The target was ribonuclease VapC from Clostridia, and the binder was an antibody Fv made of a heavy and a light variable domain. Residues are numbered sequentially along each chain, so the numbers may differ from those of standard antibody schemes.

Target, ribonuclease VapC: MKKYVFDSYALLVYLQNEQGADLVEAMIEEAQNETAQILISAVNLGEVAYIIERAAGTKKLNEAMALLETLPIEVVNVNKEFALKAAKYKAKNPIAYADCFTLALGVQTGSQIVTGDPEFHKAADQASIIWLPEKIKAN

Starting design, heavy and light variable domains: VH: EVQLLESGGDLIQPGGSLRLSCAASGVIFSHYWMSWVRQAPGKGLEWVSIIDKDGDTYYADSVKGRFTISRDNSKNTLYLQMHSLRAEDTAVYYCARNRYKLLMAVWGKGTTVTVSS VL: DIVMTQSPSFLSASVGDRVTITCRASQGEVVLLAWYQQKPGKAPKLLIQAMNRLASGVPSRFSGSGSGTEFTLTISSLQPEDFATYYCQQYSSYPLTFGQGTKVEIK

In silico complex, binder last:
């Protein structure tokens, strides 16, 4: 069974129907068929939540969370041990702390990290990464 | 290609009983929630029933106590057992395979039930 | 129950026209909304999911928008194959409910 870890970028692409959403939906369909497992850390979910609420308000956040509840995506809670593992990645890598949760989860579970965030190039030697299409600048 | 095929529609008298079947082809049937939706002649769509992947069932008020949705995952088949049929049950009955729990993403071709004296 | 009300119920339009169909939910909670297209004698076909996400194979002239209790389906330039009946549906709470339909006919 394939394992995917979504970062905040990957989940936002799907929830906001952005460029790359079709590729993310194909992975969700694999999880629906139980040929894959999809994980996201609760920290990255929190990042998705505040980004949506800040950009589009509480009503849009509530709709996005309702949509997420229908999807075969497992939210991984963060305990002290997980937070400290992410902190070690933060100390070694010049990437955002939220990305370190994705990285730690991906390495710990032997999962492929799904992202289009170019920050992950800085940690590409530490994890298997599936790259979403980058946005074209003048899109 | 058609992935859902309904059968069992017929002409029947009020008070009668009928069982509809929906044969699903292709991939894993057991992982999907399944729906029945009906459409009376010249009318809109009306949700009838859902069965989830664990076998829990949900019904529209208009059919509760008269209709029973069930599934046989070993045969990739959805059923709708109808009892105490009324004229207002006359419709084309569609089965649907739900994506993401409640989204009716794939529809069958329909089977016609006519309840008439 | 969330009652879905479509407007208009009937629409006559020409090829190339911009067409807008509205769908209103009777209650203001979170509504997940789908749009379906149905041609005479055929099964409904999923057109749009999650208010604005086009189903696979649906042409880009179709778009969905809205949130809360007010939603729209827009066809930017009507084509001959778009003459059909369109239904909205909320799929967030039981009972699942459809709008009454909007029939789009050629003028």
């Amino acid at each position: 069974m394939k394992k995917y870890v979504f970062d905040s970028y990957a989940l936002l692409v799907y929830l906001q129907n952005e460029q790359g959403a079709d590729l993310v939906e194909a992975m969700i369909e694999e999880a629906q068929n139980e040929t894959a497992q999809i994980l996201i850390s609760a920290v990255n979910l929190g990042e998705v939540a505040y980004i949506i609420e800040r950009a589009a308000g509480t009503k849009k956040l509530n709709e996005a969370m309702a949509l997420l509840e229908t999807l075969p995506i497992e939210v991984v809670n963060v305990n002290k041990e997980f937070a400290l593992k992410a902190a070690k990645y933060k100390a070694k890598n010049p990437i955002a702390y939220a990305d370190c949760f994705t990285l730690a989860l991906g390495v710990q579970t032997g999962s492929q990290i799904v992202t289009g965030d170019p920050e992950f190039h800085k940690a590409a030697d530490q994890a298997s990464i599936i790259w979403l299409p980058e946005k074209i600048k003048a899109n | 290609e058609v992935q859902l095929l309904e059968s069992g529609g017929d002409l029947i008298q009020p008070g009668g009983s009928l069982r509809l079947s929906c044969a699903a082809s292709g991939v894993i049937f057991s992982h999907y929630w399944m729906s029945w939706v009906r459409q009376a002649p010249g009318k809109g769509l009306e949700w009838v029933s859902i069965i989830d992947k664990d076998g829990d069932t949900y019904y529209a008020d208009s059919v509760k106590g008269r209709f029973t949705i069930s599934r046989d995952n070993s045969k990739n088949t959805l059923y709708l057992q109808m009892h105490s049929l009324r004229a207002e049950d006359t419709a084309v009955y569609y089965c649907a395979r739900n994506r993401y729990k409640l989204l009716m993403a794939v529809w069958g071709k329909g089977t016609t039930v006519t309840v008439s004296s | 129950d969330i009652v879905m009300t479509q407007s208009p119920s009937f629409l006559s339009a020409s090829v190339g026209d911009r067409v807008t169909i509205t769908c209103r939910a009777s209650q203001g909670e979170v509504v997940l909304l789908a749009w379906y297209q149905q041609k005479p004698g055929k099964a409904p076909k999923l057109l749009i999911q999650a208010m604005n996400r086009l189903a696979s194979g649906v042409p880009s002239r179709f778009s969905g928008s809205g949130s809360g209790t007010e939603f729209t389906l827009t066809i930017s330039s009507l084509q001959p194959e778009d003459f059909a009946t369109y239904y909205c549906q909320q799929y967030s709470s039981y009972p699942l409910t459809f709008g009454q339909g909007t029939k789009v006919e050629i003028k």

The effect of each change, like every structure described here, was inferred from a structure prediction model; nothing was measured.

The starting design was modelled across a largely helical surface of the target. Heavy R99, in CDR-H3, formed salt bridges with target E25 and E29, while its neighbor Y100 packed on I28, T70 and L71 and hydrogen-bonded to E25. Heavy H31 and Y32, in CDR-H1, covered the stretch from Q32 to E34. On the light side, L32 of CDR-L1 packed on A66 and L67, and R53 of CDR-L2 reached Y14, N17 and A21 as well as the acids D22 and E25.

The first variant, light L32N, was predicted to show far weaker binding than the best design so far, which was still the starting design. L32 had packed on target A66 and L67 from CDR-L1. With N32 the model could not place the complex reliably, so no new contacts can be read. A likely reason is that a polar amide is a poor match for this apolar patch.

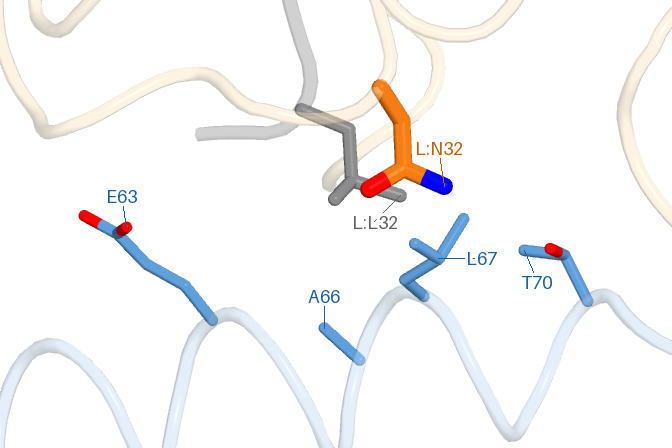
Close-up of light L32N, with the old side chain in gray, the new one in orange and target residues E63, A66, L67 and T70 in blue. Only one of the repeated predictions is pictured each time, with dashes for its possible hydrogen bonds; a bond that most other predictions lack is treated as absent in the text.

For light G28M, also in CDR-L1, our model estimated that the change diminished binding. Neither G28 nor M28 held a lasting contact with the target. The losses lay elsewhere: heavy H31 lost its hydrogen bond to E34, and heavy Y100 and light Q49 lost theirs to E25. How a residue away from the interface caused this is not explained by the contacts.

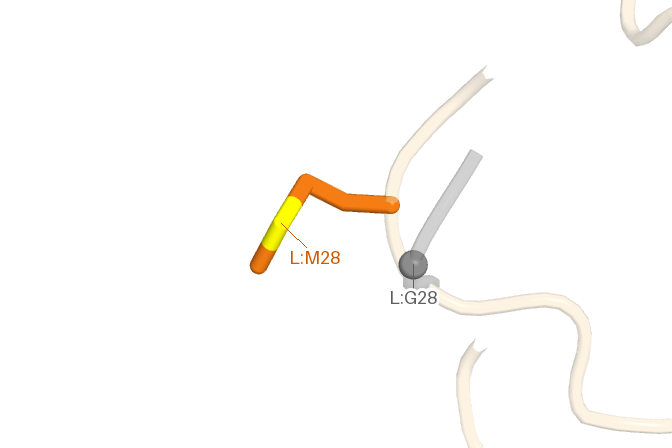
Close-up of light G28M, where no target residue is close enough to be drawn.

The light L32E change, made again on the starting design, seemed to hurt binding badly. It replaced the same leucine beside A66 and L67, this time with a charged side chain, and the predicted pose was again too uncertain to interpret. Burying a negative charge against apolar residues is probably unfavorable.

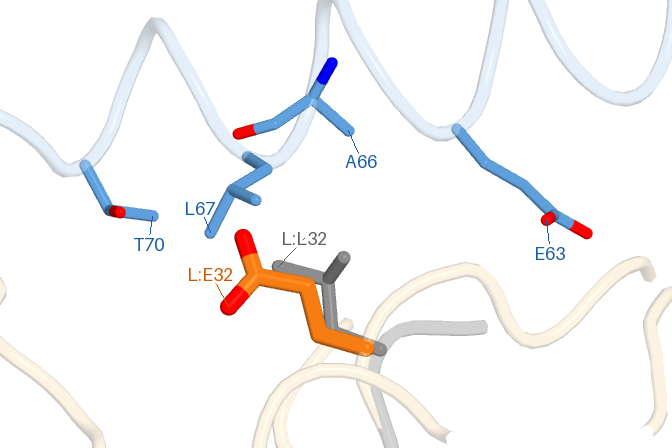
Close-up of light L32E, laid onto the earlier design's pose, with target residues E63, A66, L67 and T70.

Once heavy R99A was made, the predicted interaction with the target was severely undermined. R99 had bridged the acids E25 and E29 from CDR-H3. Alanine carries no charge and has only a methyl side chain, so it could not replace either salt bridge, which probably accounts for much of the loss. The model offered no dependable arrangement for this variant.

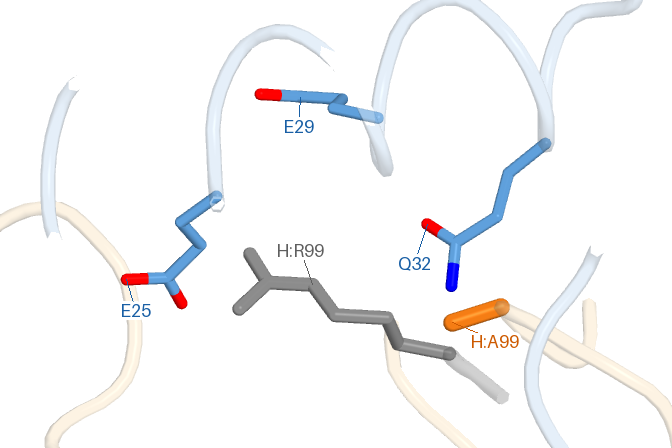
Close-up of heavy R99A, with target residues E25, E29 and Q32.

The light R53G variant was predicted to bind far more weakly than the best design so far. In CDR-L2, R53 had packed on Y14, N17, A21 and E25, hydrogen-bonded to N17 and to the backbone of A21, and formed salt bridges with D22 and E25. Glycine has no side chain with which to do any of this, and the loss of positive charge beside two acids likely mattered. The variant's own pose was not clear enough to describe.

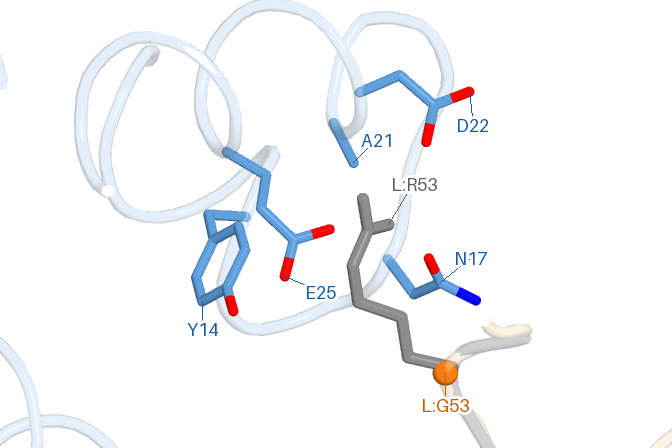
Close-up of light R53G, laid onto the earlier design's pose, with target residues Y14, N17, A21, D22 and E25.

Our model estimated that heavy V27H left binding about the same. This CDR-H1 position had no steady contact with the target as valine and gained none as histidine, which fits the flat result. The change was not carried forward.

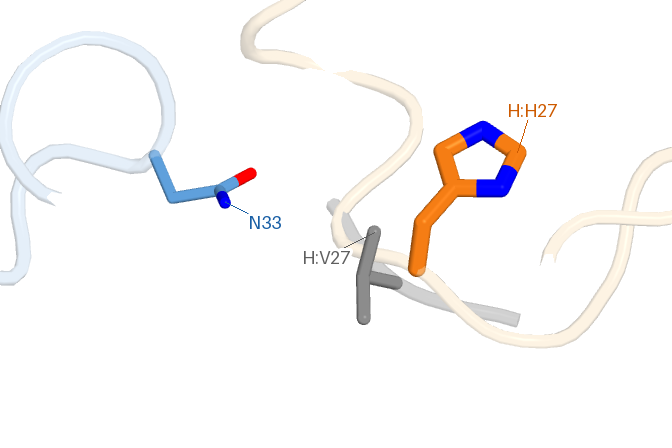
Close-up of heavy V27H, with target residue N33.

The heavy Y58N change seemed to hurt. Y58 belongs to CDR-H2, and neither the tyrosine nor the asparagine held a steady contact with the target. The contacts therefore give no reason for the predicted decline, and the starting design remained the reference.

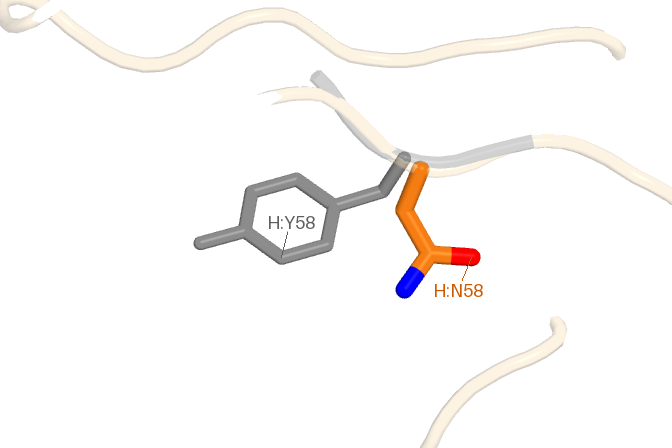
Close-up of heavy Y58N, where no target residue is close enough to be drawn.

With heavy H31L in place, the predicted interaction was greatly undermined. H31, in CDR-H1, had packed on E34 and hydrogen-bonded to it, while its backbone bonded to Q32. Leucine's side chain cannot hydrogen-bond, and an apolar group probably suits this polar, acidic spot poorly. No reliable pose emerged, so the fate of the backbone bond is unknown.

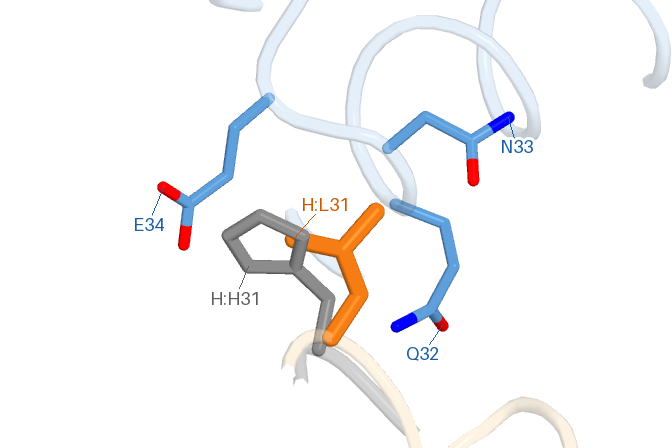
Close-up of heavy H31L, laid onto the earlier design's pose, with target residues Q32, N33 and E34.

The heavy I28L variant was predicted to show far weaker binding than the best design so far. I28 in CDR-H1 made only a slight contact with N33, and leucine is equally apolar and similar in size. The contacts do not explain so large a drop, and the complex could not be modelled with confidence.

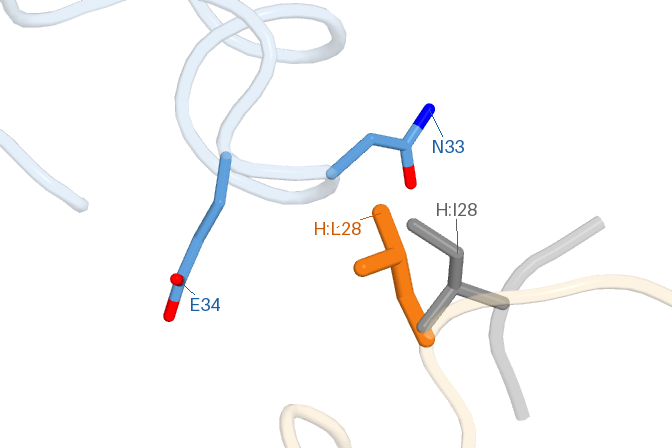
Close-up of heavy I28L, with target residues N33 and E34.

Our model estimated that heavy Y100E strongly diminished binding. Y100, in CDR-H3, had packed on I28, T70 and L71 and hydrogen-bonded to E25. Glutamate put a negative charge close to that same acid, and repulsion between the two is a plausible cause. The new contacts could not be resolved.

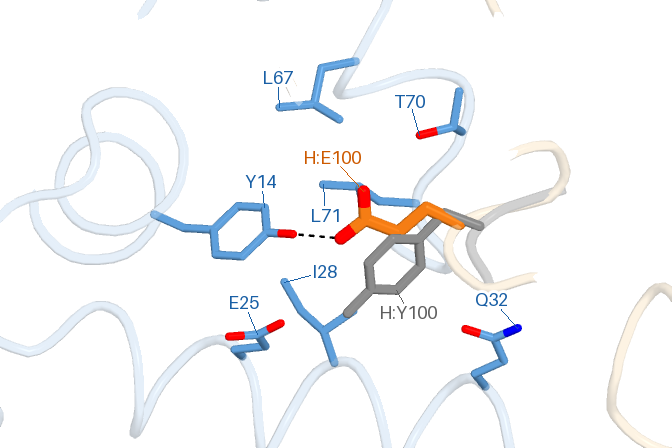
Close-up of heavy Y100E, with target residues Y14, E25, I28, Q32, L67, T70 and L71.

The heavy Y100N change, tried at the same site on the same starting design, seemed to hurt just as seriously. Asparagine is uncharged but much smaller than tyrosine, so it may have been too short to cover I28, T70 and L71. Here too, the model did not settle on a trustworthy pose.

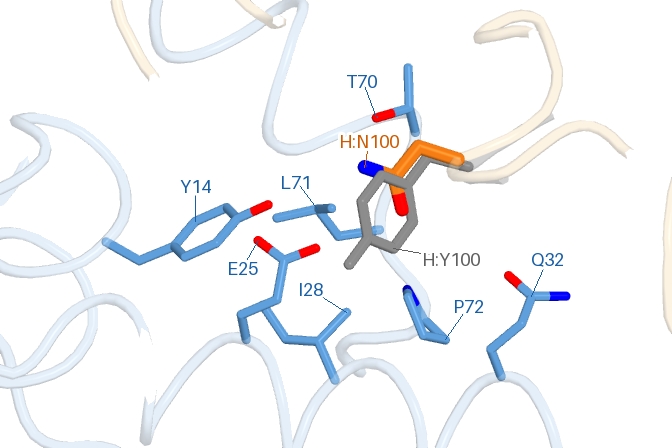
Close-up of heavy Y100N, with target residues Y14, E25, I28, Q32, T70, L71 and P72.

Once heavy H31R was made, the predicted interaction was preserved at about the level of the best design so far. The backbone of residue 31 kept its hydrogen bond to Q32, and the side chain still packed on E34. Arginine exchanged histidine's hydrogen bond to E34 for a salt bridge, a swap that probably left the balance much as it was. The change was not kept.

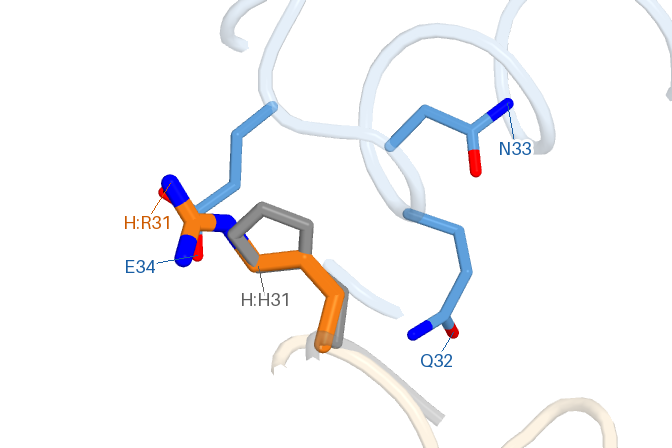
Close-up of heavy H31R, with target residues Q32, N33 and E34.

The light N52G variant was predicted to show far stronger binding than the starting design, and it became the best design so far. N52, in CDR-L2, had bonded to target N17 through its backbone; G52 made only a fleeting contact there. Around it, light V31 gained packing on N62, and light M51 gained packing on K60 and A64. Heavy Y100 lost its hydrogen bond to E25, and light A50 its packing on L67. The smaller residue may have let the light chain settle more closely, though the contacts alone do not prove it.

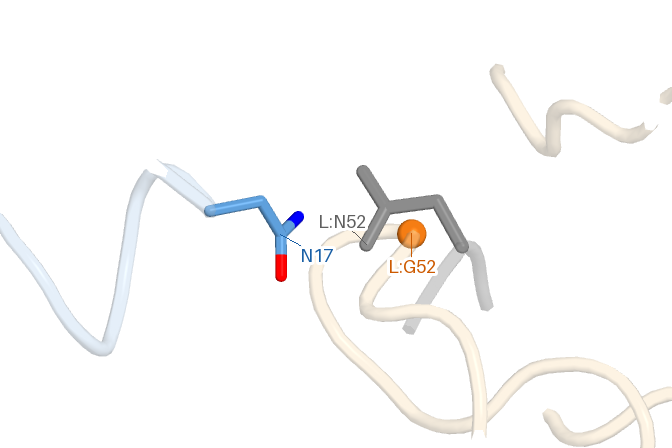
Close-up of light N52G, with target residue N17.

From here on, G52 was present in every variant. Our model estimated that light R53F, made on this new best design, sharply diminished binding. R53 still packed on Y14, N17, A21 and E25, bonded to N17 and bridged D22 and E25. Phenylalanine is large but uncharged, so bulk alone probably could not stand in for the arginine. Its placement remained uncertain.

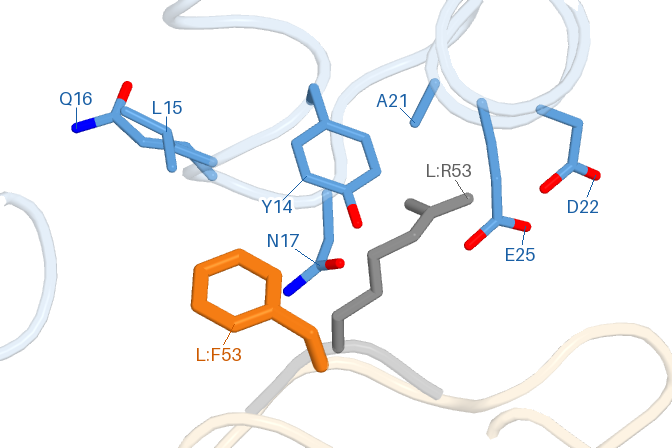
Close-up of light R53F, laid onto the earlier design's pose, with target residues Y14, L15, Q16, N17, A21, D22 and E25.

The light R53V change seemed to hurt to a similarly large degree. It removed the same salt bridges and the hydrogen bond to N17, leaving a small apolar side chain near D22 and E25. The missing positive charge is again the likeliest reason, although no confident new contacts were available to test it.

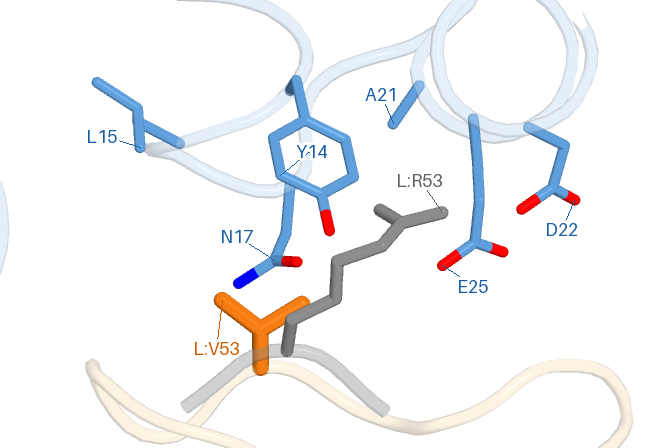
Close-up of light R53V, laid onto the earlier design's pose, with target residues Y14, L15, N17, A21, D22 and E25.

With heavy Y100Q, the predicted interaction was preserved at roughly the level of the best design so far. Y100 had been packing on I28, T70, L71 and P72; Q100 packed on L67 instead, while light M51 lost its own contact with L67. Glutamine is longer than asparagine and uncharged, which may be why it was tolerated, but the earlier changes at this position were made without G52. Y100 was retained.

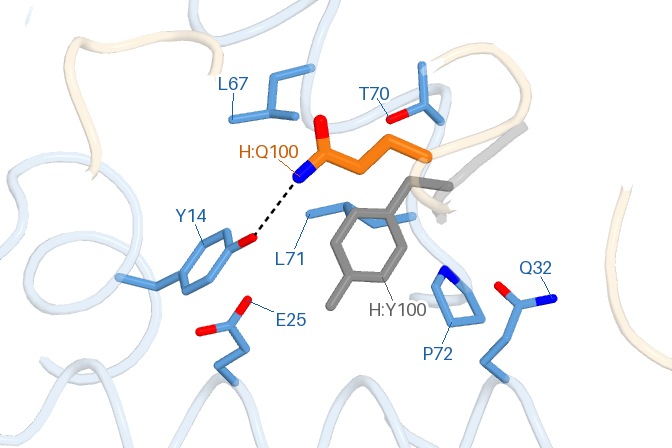
Close-up of heavy Y100Q, with target residues Y14, E25, Q32, L67, T70, L71 and P72.

The heavy H31S variant was predicted to show stronger binding than the best design so far, a plain gain, and S31 was carried forward with G52. H31 had packed on N33 and E34, with its backbone bonded to Q32. S31 kept that bond and the packing on E34, and its side chain added a hydrogen bond to the backbone of Q32. The backbone of heavy Y100 also gained a bond to Q32, while heavy Y32 lost one to E29. A small polar side chain probably fits well here.

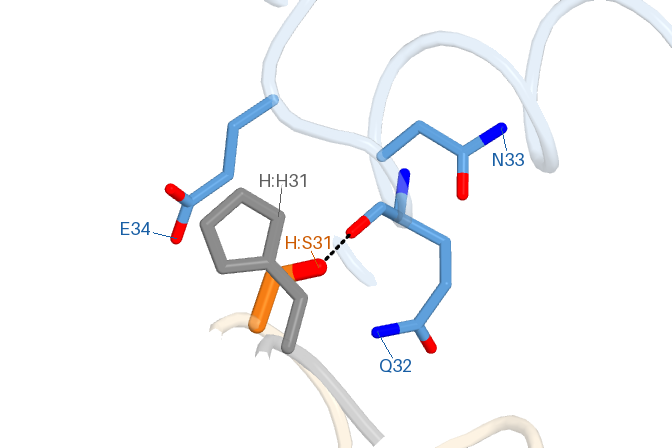
Close-up of heavy H31S, with target residues Q32, N33 and E34.

The best design overall was therefore the starting antibody with light N52G and heavy H31S, predicted to bind far more strongly than the original.

Final design, heavy and light variable domains: VH: EVQLLESGGDLIQPGGSLRLSCAASGVIFSSYWMSWVRQAPGKGLEWVSIIDKDGDTYYADSVKGRFTISRDNSKNTLYLQMHSLRAEDTAVYYCARNRYKLLMAVWGKGTTVTVSS VL: DIVMTQSPSFLSASVGDRVTITCRASQGEVVLLAWYQQKPGKAPKLLIQAMGRLASGVPSRFSGSGSGTEFTLTISSLQPEDFATYYCQQYSSYPLTFGQGTKVEIK

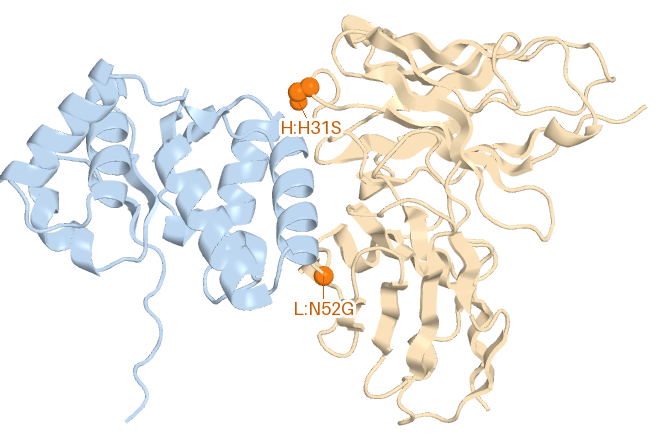
The whole final complex, with the target in pale blue, the binder in pale orange and the side chains that differ from the start as orange spheres.

The predictions favor a binder that meets this target's acidic helical surface with positive charge. Light R53, facing D22 and E25, did not tolerate glycine, phenylalanine or valine, and heavy R99, facing E25 and E29, did not tolerate alanine. Both are best kept as arginine. Light L32 should stay apolar against A66 and L67, since asparagine and glutamate both failed there. Heavy 31, beside Q32 and E34, wants a side chain able to hydrogen-bond: serine looked best, arginine matched histidine, and leucine is to be avoided. At heavy 100, tyrosine or glutamine appears workable and glutamate or asparagine does not, with the caution that glutamine was tested only alongside G52. Glycine at light 52 is favored, for reasons the contacts only partly show. Positions without steady contacts still deserve care: light G28M and heavy Y58N were predicted to weaken binding, as was heavy I28L at a site of slight contact, whereas heavy V27H made little difference.